# Nanobody replacements at the surface of a FeoA-like domain

The target was a bacterial ferrous iron transporter FeoA-like domain-containing protein: MPLAMVACGETRTIQSFNGDENLKQHLLDIGLVPGEKVEVIGENSSGLILKIKGVRLALNRGLAQRITVY

The starting binder was a nanobody (VHH): QVQLVESGGALVQPGGSLRLSCAASGFTSSIYLYRWYRQAPGKEREWVAGIQKRGGETSYEDSVKGRFTISRDDARNTVYLQMNSLKPEDTAVYYCAANDPSGSGGGRSYRYWGQGTQVTVSS

The two are predicted to dock like this:
Amino acid sequence: MPLAMVACGETRTIQSFNGDENLKQHLLDIGLVPGEKVEVIGENSSGLILKIKGVRLALNRGLAQRITVY
Amino acid sequence: QVQLVESGGALVQPGGSLRLSCAASGFTSSIYLYRWYRQAPGKEREWVAGIQKRGGETSYEDSVKGRFTISRDDARNTVYLQMNSLKPEDTAVYYCAANDPSGSGGGRSYRYWGQGTQVTVSS
């Protein structure tokens, strides 16, 4: 399931990424790592607001579409 | 009371088509995400398709991509799943899910499920 389809209040585990290698490295650097838990805490016109290890992260919907979760 | 009611499940031949409906009622705010799931006998419930209110963005599980189309009618609080080129492996109970963005019962977003509608693809 794409992260973009995870609802507010739901927690999922990052499985993999689809996209170019530069984008994948950037997502890894900001904490979006396979095996990590991610909570969706908000949704707005810009995208999703995530919580990962207590840190809030804004993520564009197009990027969230490329992240597969369990 | 919040309620989701699926309908449109039937027995069809391989290659046939069906349109499922999921009518939502009792929500106090606009639903921002609808999802379809399915569960075949003896298997885990799996995500099939989703549609967001914002931008109308849709996504599909790989096995149904190009065959299934999700859509919504906001005036009727209804989401649809158009299923084309049906295969025996599409046989399952199909469930609609929606989330209340305001959260109820403790101030968290709450996911609601329908009772399901049976789709059987058999020759």

The site centred on the target's N-terminal loop, from Met1 to Cys8, which offered nonpolar side chains and backbone groups available for hydrogen bonding. Around it lay Glu10, Arg12 and Glu43 on strands, and Arg61 and Gln65 on a helix. Numbering runs sequentially along each chain and follows no antibody scheme.

All structures and binding effects described here were inferred by computation, and none was measured. Each candidate was made from the baseline, meaning the best design up to that point.

## 1. G50S+I51P

Binder Gly50 and Ile51, in CDR2, only grazed target Met5. Replacing both was predicted to be strongly deleterious. No reliable bound arrangement emerged. Proline may have distorted the backbone leading into CDR2, or serine may have lacked room, but the two were not tested apart.

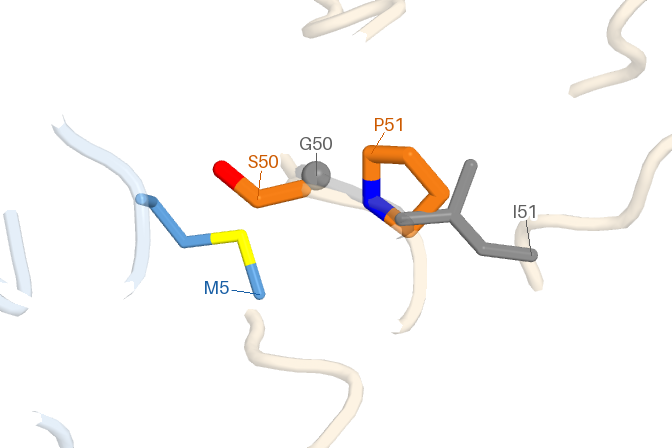
G50S+I51P laid onto the earlier design's pose near target Met5, with old side chains gray, new ones orange and the target blue. The close-ups each come from a single predicted structure, whose polar contacts are dashed; the text goes by what most predictions agree on, which may be fewer bonds.

## 2. Y32W+L33T+R35Y+T58L

In the binder's CDR1, Tyr32 hydrogen-bonded to the target's Cys8 backbone and lay against Cys8 and Glu43. Binder Leu33 covered target Met5 and Ala7, while binder Arg35 engaged the Met5 backbone and Glu10. Thr58, in CDR2, brushed target Met5 and Gln65.

The combination gave a predicted loss. The candidate could not be placed with confidence, plausibly because three contacting residues changed at once.

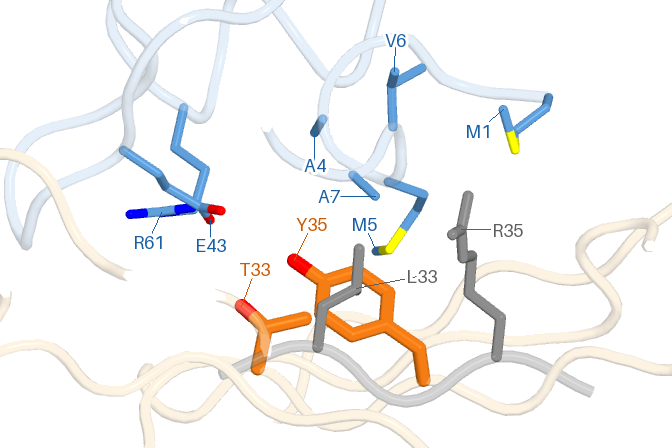
R35Y+L33T with target Met1, Ala4 to Ala7, Glu43 and Arg61.

## 3. E57L

Glu57, in CDR2, made only marginal contact with target Met5, Arg61 and Gln65. Leucine was predicted to be beneficial, and this candidate became the baseline.

Leu57 settled against target Met5 and Gln65, although binder Arg54 stopped packing against target Glu43. A nonpolar side chain probably suited the neighbourhood of the methionine better than a carboxylate, which is costly to shield from water without a firm partner.

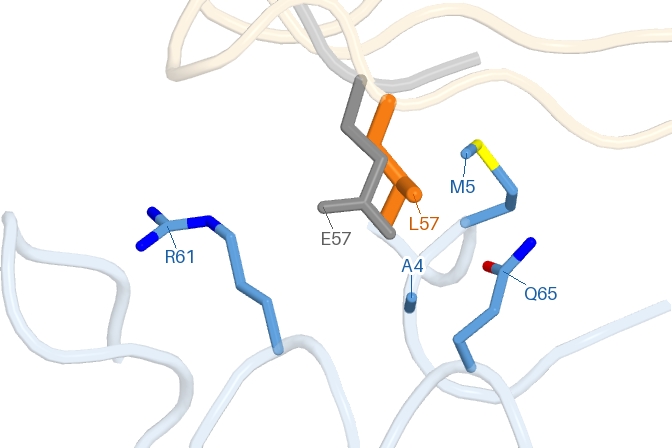
E57L with target Ala4, Met5, Arg61 and Gln65.

## 4. Q52R+S109E

Gln52, in CDR2, rested on target Met5 and hydrogen-bonded to Arg61 and the Ala4 backbone. Ser109, in CDR3, touched target Cys8 and bonded to its backbone. The pair produced a predicted gain and was carried forward.

Arg52 bonded to the target backbone at Ala4 and Val6 and formed a salt bridge with Glu43, which lost its contacts with binder Tyr32 and Arg54. Glu109 kept only the packing against Cys8. Arginine's ability to serve several acceptors at once offered a likely explanation, although this candidate did not separate the two replacements.

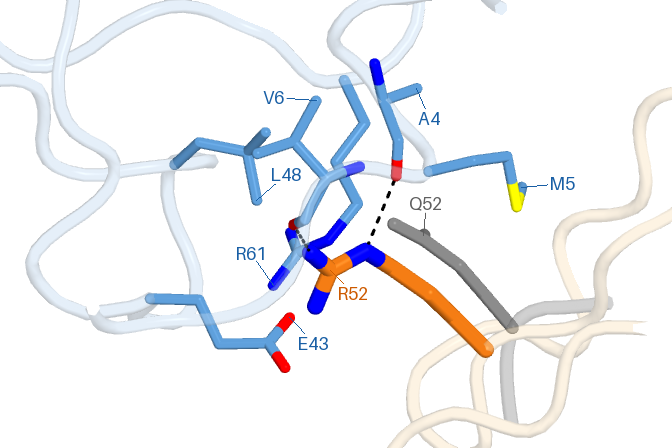
Q52R with target Ala4, Met5, Val6, Glu43, Leu48 and Arg61.

## 5. R35I

Binder Arg35 hydrogen-bonded to the target's Met5 backbone and paired with Glu10, while sitting near the like-charged Arg12. Isoleucine was predicted to be deleterious.

Ile35 scarcely reached target Met1 and Met5, and the binder's framework Trp47 lost its packing on Met5. The arginine's polar bonds apparently outweighed any repulsion from Arg12.

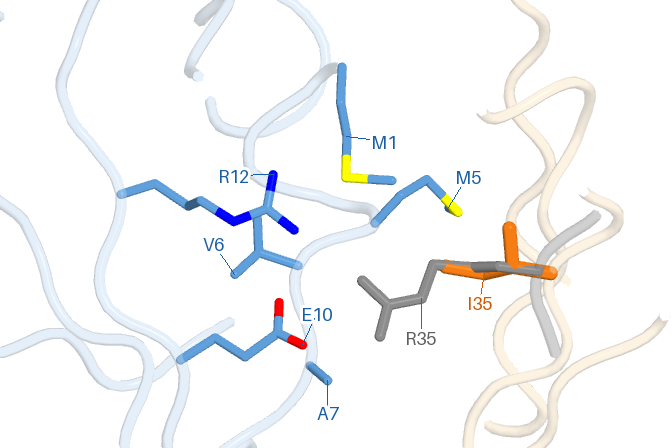
R35I with target Met1, Met5, Val6, Ala7, Glu10 and Arg12.

## 6. Y32F

Binder Tyr32 lay against target Cys8 and hydrogen-bonded to its backbone. Removing the hydroxyl brought a predicted loss.

Phe32 held no lasting contact, and binder Arg54 no longer packed against target Arg61. The hydroxyl had probably tethered the ring to the loop.

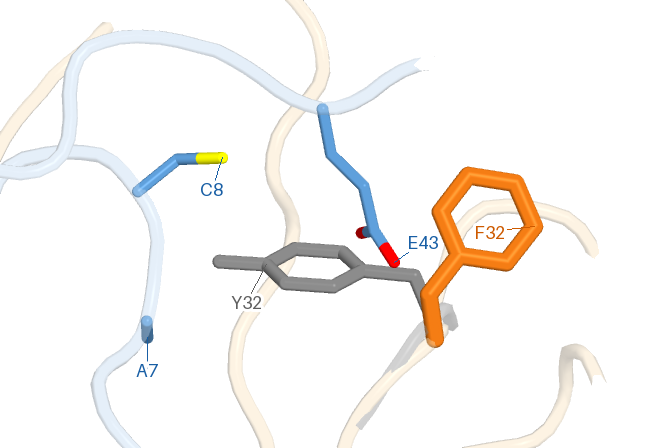
Y32F with target Ala7, Cys8 and Glu43.

## 7. G50I+R54D+T58Q+S59F

All four positions belonged to CDR2. Gly50 skimmed target Met5, Arg54 leaned on target Asn44 and Arg61, and Thr58 made a backbone hydrogen bond with target Gln65. Ser59 also bonded to Gln65 and touched target Pro2 and Met5.

The result was a large predicted loss, with no dependable pose. Added bulk at positions 50 and 59 may have crowded Met5, but no single replacement could be blamed.

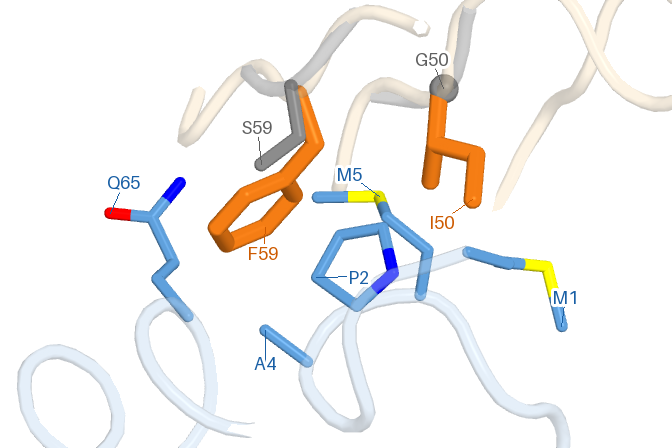
S59F+G50I laid onto the earlier design's pose, with target Met1, Pro2, Ala4, Met5 and Gln65.

## 8. I51F+L57Y+T58I+N99L

Binder Ile51 grazed target Met5, Leu57 covered target Met5 and Gln65, and Thr58 made its backbone bond with Gln65. Asn99, in CDR3, sat against target Ala7. Together the replacements were predicted to be strongly deleterious.

Tyr57 spread over target Ala4, Met5, Arg61 and Gln65, bonding to the last. Leu99 stayed on Ala7, while Phe51 and Ile58 only brushed Met5. Binder positions 58 and 59 both lost their hydrogen bonds to Gln65, but other contacts appeared, so the contacts did not clearly explain the size of the loss.

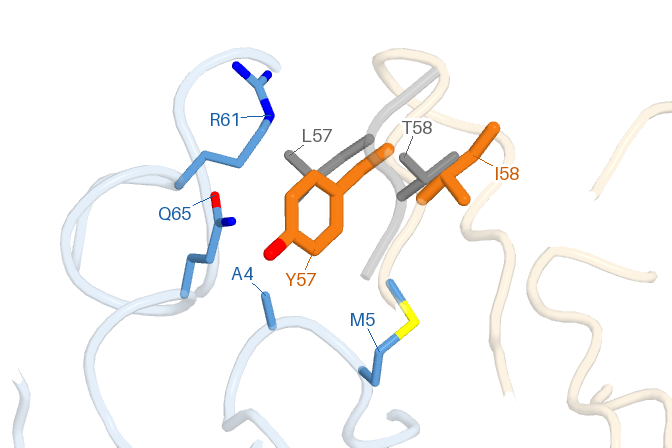
L57Y+T58I with target Ala4, Met5, Arg61 and Gln65.

## 9. L57Q

Binder Leu57 packed against target Met5 and Gln65. Exchanging it for glutamine led to a predicted loss.

Gln57 touched target Met5 and Arg61 and hydrogen-bonded to Gln65 and the Arg61 backbone, while binder Glu109 came away from target Cys8. New hydrogen bonds replace bonds to water, and these may not have repaid the loss of a nonpolar side chain.

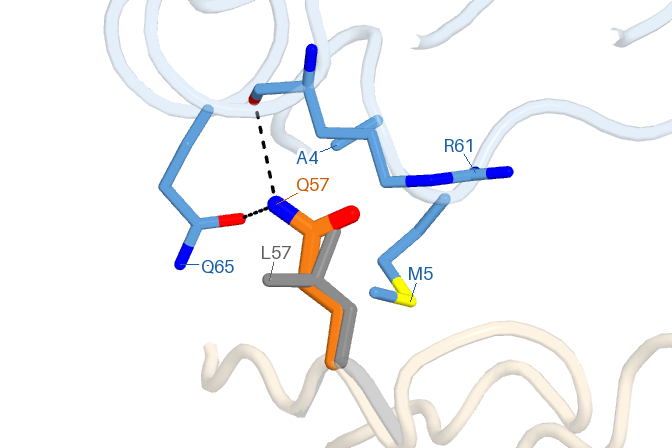
L57Q with target Ala4, Met5, Arg61 and Gln65.

## 10. R35S+L57F

Binder Arg35 held target Glu10 and the Met5 backbone, and binder Leu57 lay on Met5 and Gln65. This pair was predicted to be strongly deleterious, and its placement was uncertain. Losing the arginine probably contributed, as in candidate 5, while the phenylalanine's share remained unknown.

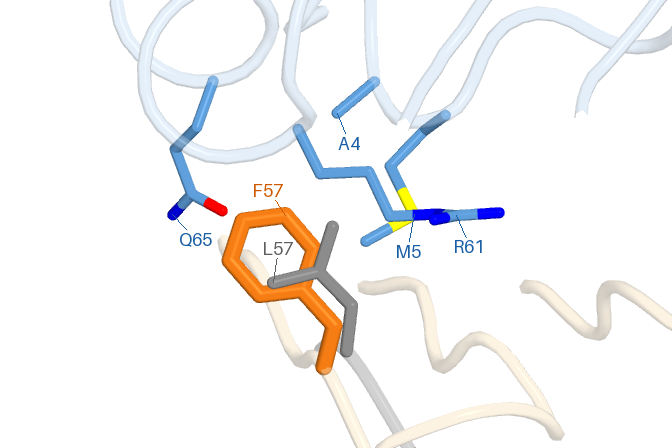
L57F with target Ala4, Met5, Arg61 and Gln65.

## 11. R54V+S59G+G107Y+Y110K

Binder Arg54 touched target Asn44 and Arg61, bringing two positive charges close together. Binder Ser59 contacted target Pro2, Met5 and Gln65, whereas Gly107 and Tyr110 in CDR3 had no persistent partner. The set was predicted to be beneficial, and all four replacements entered the baseline.

Val54 packed against Arg61 without the charge conflict. Gly59 merely grazed Met5, Tyr107 and Lys110 made no stable contact, and binder Asn99 left target Ala7. Relief of repulsion was a plausible cause, though no candidate isolated it.

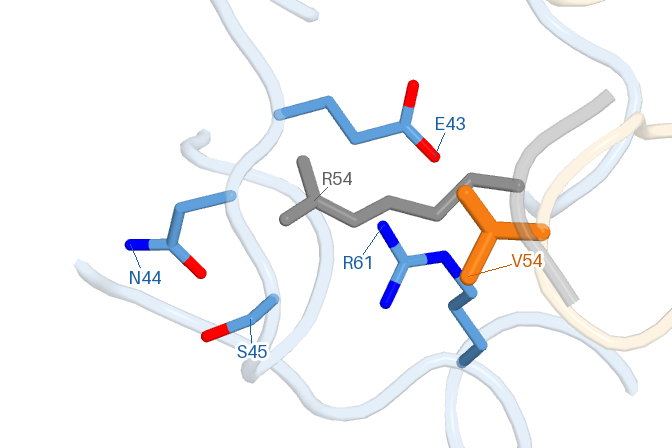
R54V with target Glu43, Asn44, Ser45 and Arg61.

## 12. G56N

Gly56, in CDR2, had no sustained contact with the target. Asparagine was predicted to be neutral, so the baseline kept glycine. Asn56 found no partner either, which probably explained the tolerance.

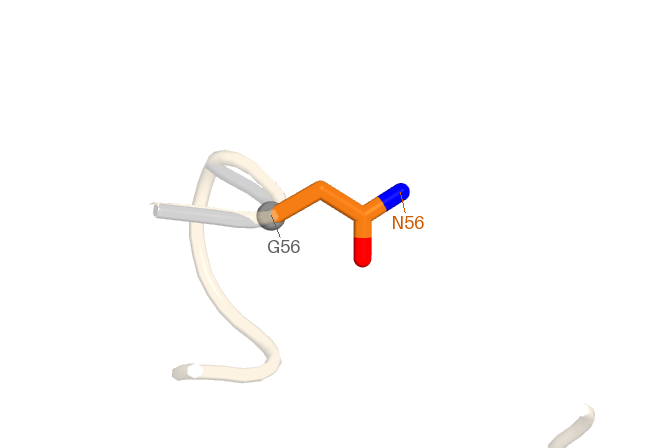
G56N, with no target residue near enough to be drawn.

## 13. L33H

Binder Leu33 lay across target Met5 and Ala7. Histidine caused a large predicted loss. No trustworthy pose remained to inspect, but a flat, polar ring was likely a poor substitute for leucine on this nonpolar patch.

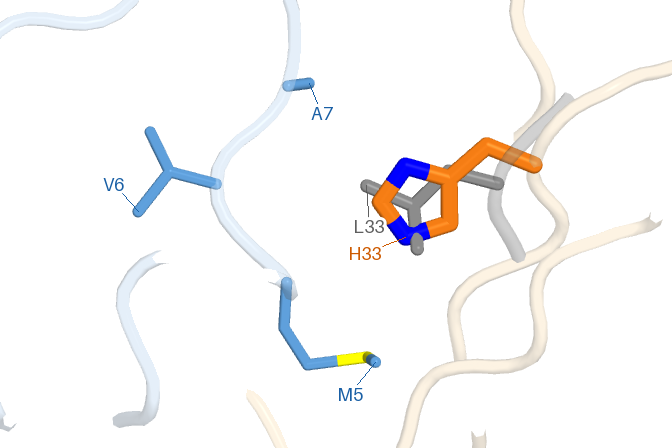
L33H with target Met5, Val6 and Ala7.

## 14. R111I

Arg111, in CDR3, formed a salt bridge with target Glu10 near target Arg12. Its replacement was predicted to be deleterious.

Ile111 hardly reached Glu10, although binder Arg52 gained packing on target Met5. As at position 35, the salt bridge seemed worth the nearby like charge.

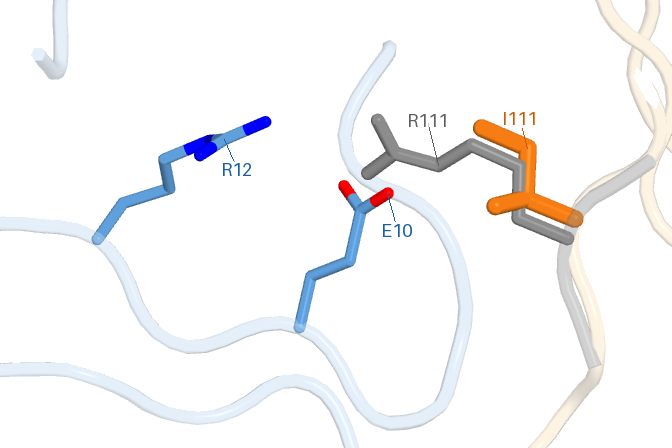
R111I with target Glu10 and Arg12.

## 15. L57Y

In this baseline, binder Leu57 rested against target Arg61 and Gln65. Tyrosine was predicted to be neutral, and leucine stayed.

Tyr57 kept both contacts and added target Gly62, while binder Arg52 lost its bond to the target's Val6 backbone. The position apparently had room for a ring, suggesting that tyrosine alone did not account for candidate 8, although that baseline differed.

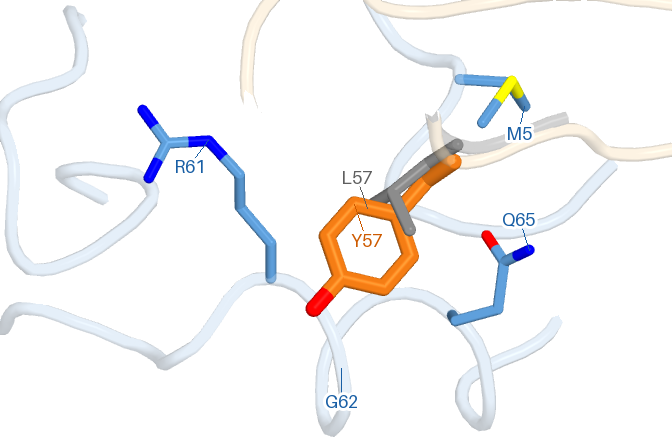
L57Y with target Met5, Arg61, Gly62 and Gln65.

## 16. N99R

Binder Asn99 by now hydrogen-bonded to the target's Cys8 backbone. Arginine was predicted to be strongly deleterious.

Arg99 gave up that bond, packed against target Ala7 and Glu10, and formed a salt bridge with the latter. Glu10 already paired with binder Arg35 and Arg111, so another arginine may have concentrated too much bulk and positive charge there.

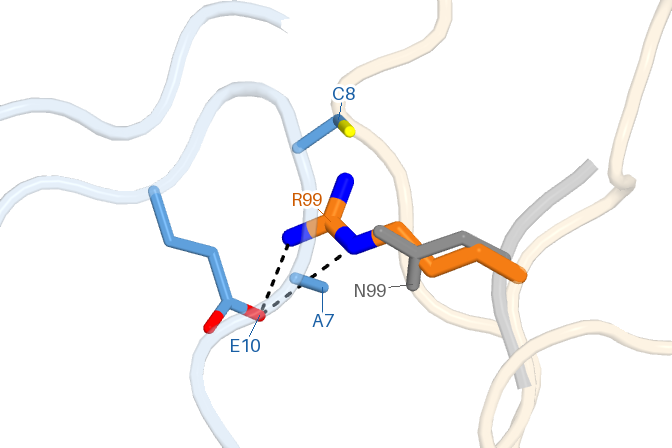
N99R with target Ala7, Cys8 and Glu10.

## 17. R52S+G59S+E109S+R111E

Binder Arg52 engaged target Glu43 and the Ala4 and Val6 backbone, and binder Arg111 paired with Glu10. Binder Gly59 skimmed target Met5, while Glu109 touched target Cys8. A large predicted loss followed.

Ser59 and Ser109 recovered their original hydrogen bonds, but Ser52 only brushed Met5, and Glu111 faced the negative Glu10. Removing both salt bridges and introducing repulsion probably dominated.

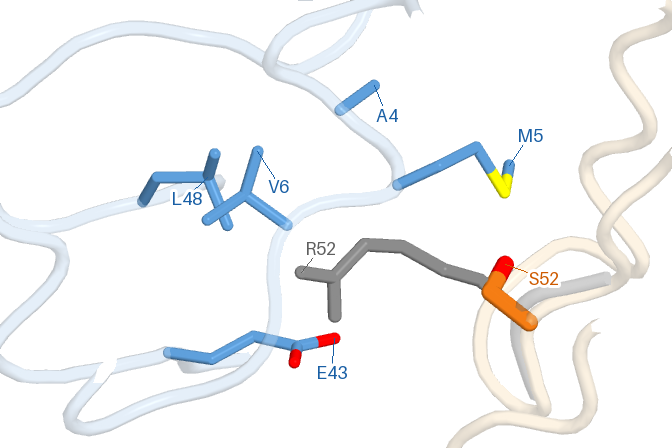
R52S with target Ala4, Met5, Val6, Glu43 and Leu48.

## 18. R52V

Binder Arg52 linked the target's Ala4 and Val6 backbone with Glu43. Valine gave a predicted loss.

Val52 packed against target Arg61, and binder Val54 shifted from Arg61 to target Ser45. Binder Tyr32 and Asn99 regained some packing, but this apparently could not replace the polar network. The result supported a role for Arg52 in candidate 4.

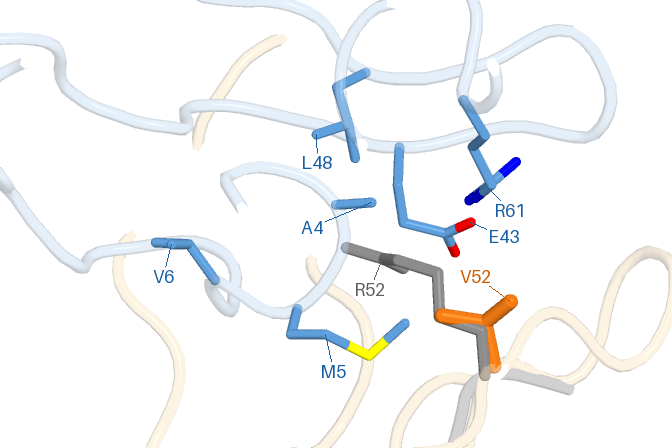
R52V with target Ala4, Met5, Val6, Glu43, Leu48 and Arg61.

## 19. G59E

Binder Gly59 made only glancing contact with target Met5. Glutamate was predicted to be strongly deleterious.

Glu59 packed against target Pro2 and Met5 and bonded to Gln65, while binder Val54 lost contact with target Arg61. Serine had made the same contacts in earlier baselines, so the likely cost lay in placing a larger, charged group against nonpolar residues.

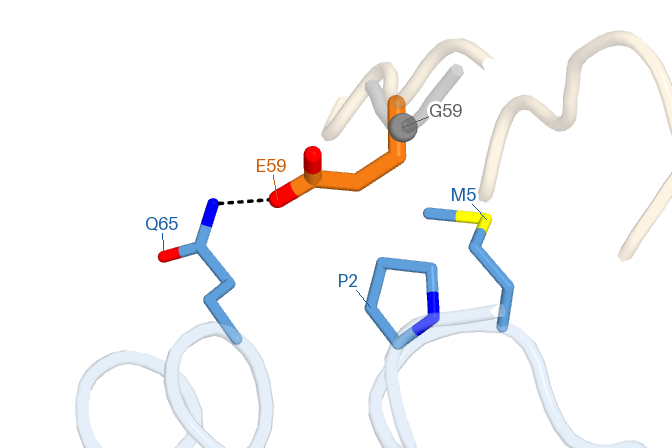
G59E with target Pro2, Met5 and Gln65.

## The final design and what the predictions favored

Candidate 11 was the best design, with a large predicted gain over the start and a confidently modelled interface. It carried Q52R+R54V+E57L+S59G+G107Y+S109E+Y110K.

Its sequence was: QVQLVESGGALVQPGGSLRLSCAASGFTSSIYLYRWYRQAPGKEREWVAGIRKVGGLTGYEDSVKGRFTISRDDARNTVYLQMNSLKPEDTAVYYCAANDPSGSGGYREKRYWGQGTQVTVSS

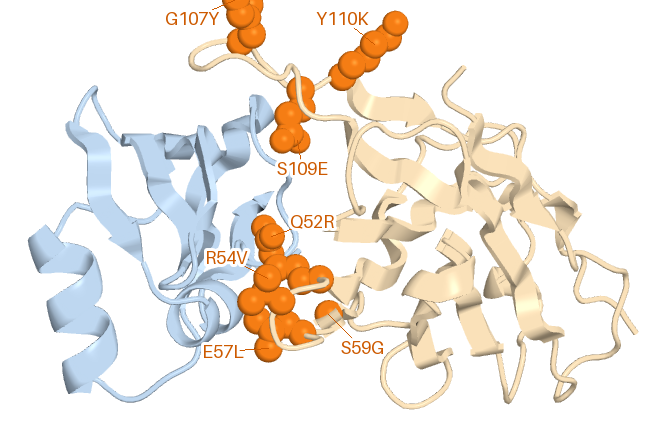
The final complex, with the target pale blue, the binder pale orange and side chains that differ from the start as orange spheres.

The predictions favored a binder that hydrogen-bonded to the backbone of the target's N-terminal loop and paired with the flanking glutamates. Binder Arg35 and Arg52 did both, reaching target Glu10 and Glu43 respectively, and binder Arg111 also paired with Glu10. Binder Tyr32 and Asn99 held the target's Cys8 backbone. A single replacement at each of these positions gave a predicted loss.

Nonpolar packing completed the modelled interface. Binder Leu33 covered target Met5 and Ala7, and binder Trp47, which was never varied, covered Met1, Pro2 and Met5. Against the target helix, binder position 57 favored leucine over glutamate or glutamine and tolerated tyrosine. Binder Val54 and Gly59 were favored only as part of a group.

The predictions argued against removing the Tyr32 hydroxyl or the salt-bridging arginines, and against histidine at binder position 33, glutamate at 59 or an extra arginine at 99. Added contacts alone were a poor guide to predicted binding, since several candidates gained a hydrogen bond or salt bridge and still fell behind the baseline.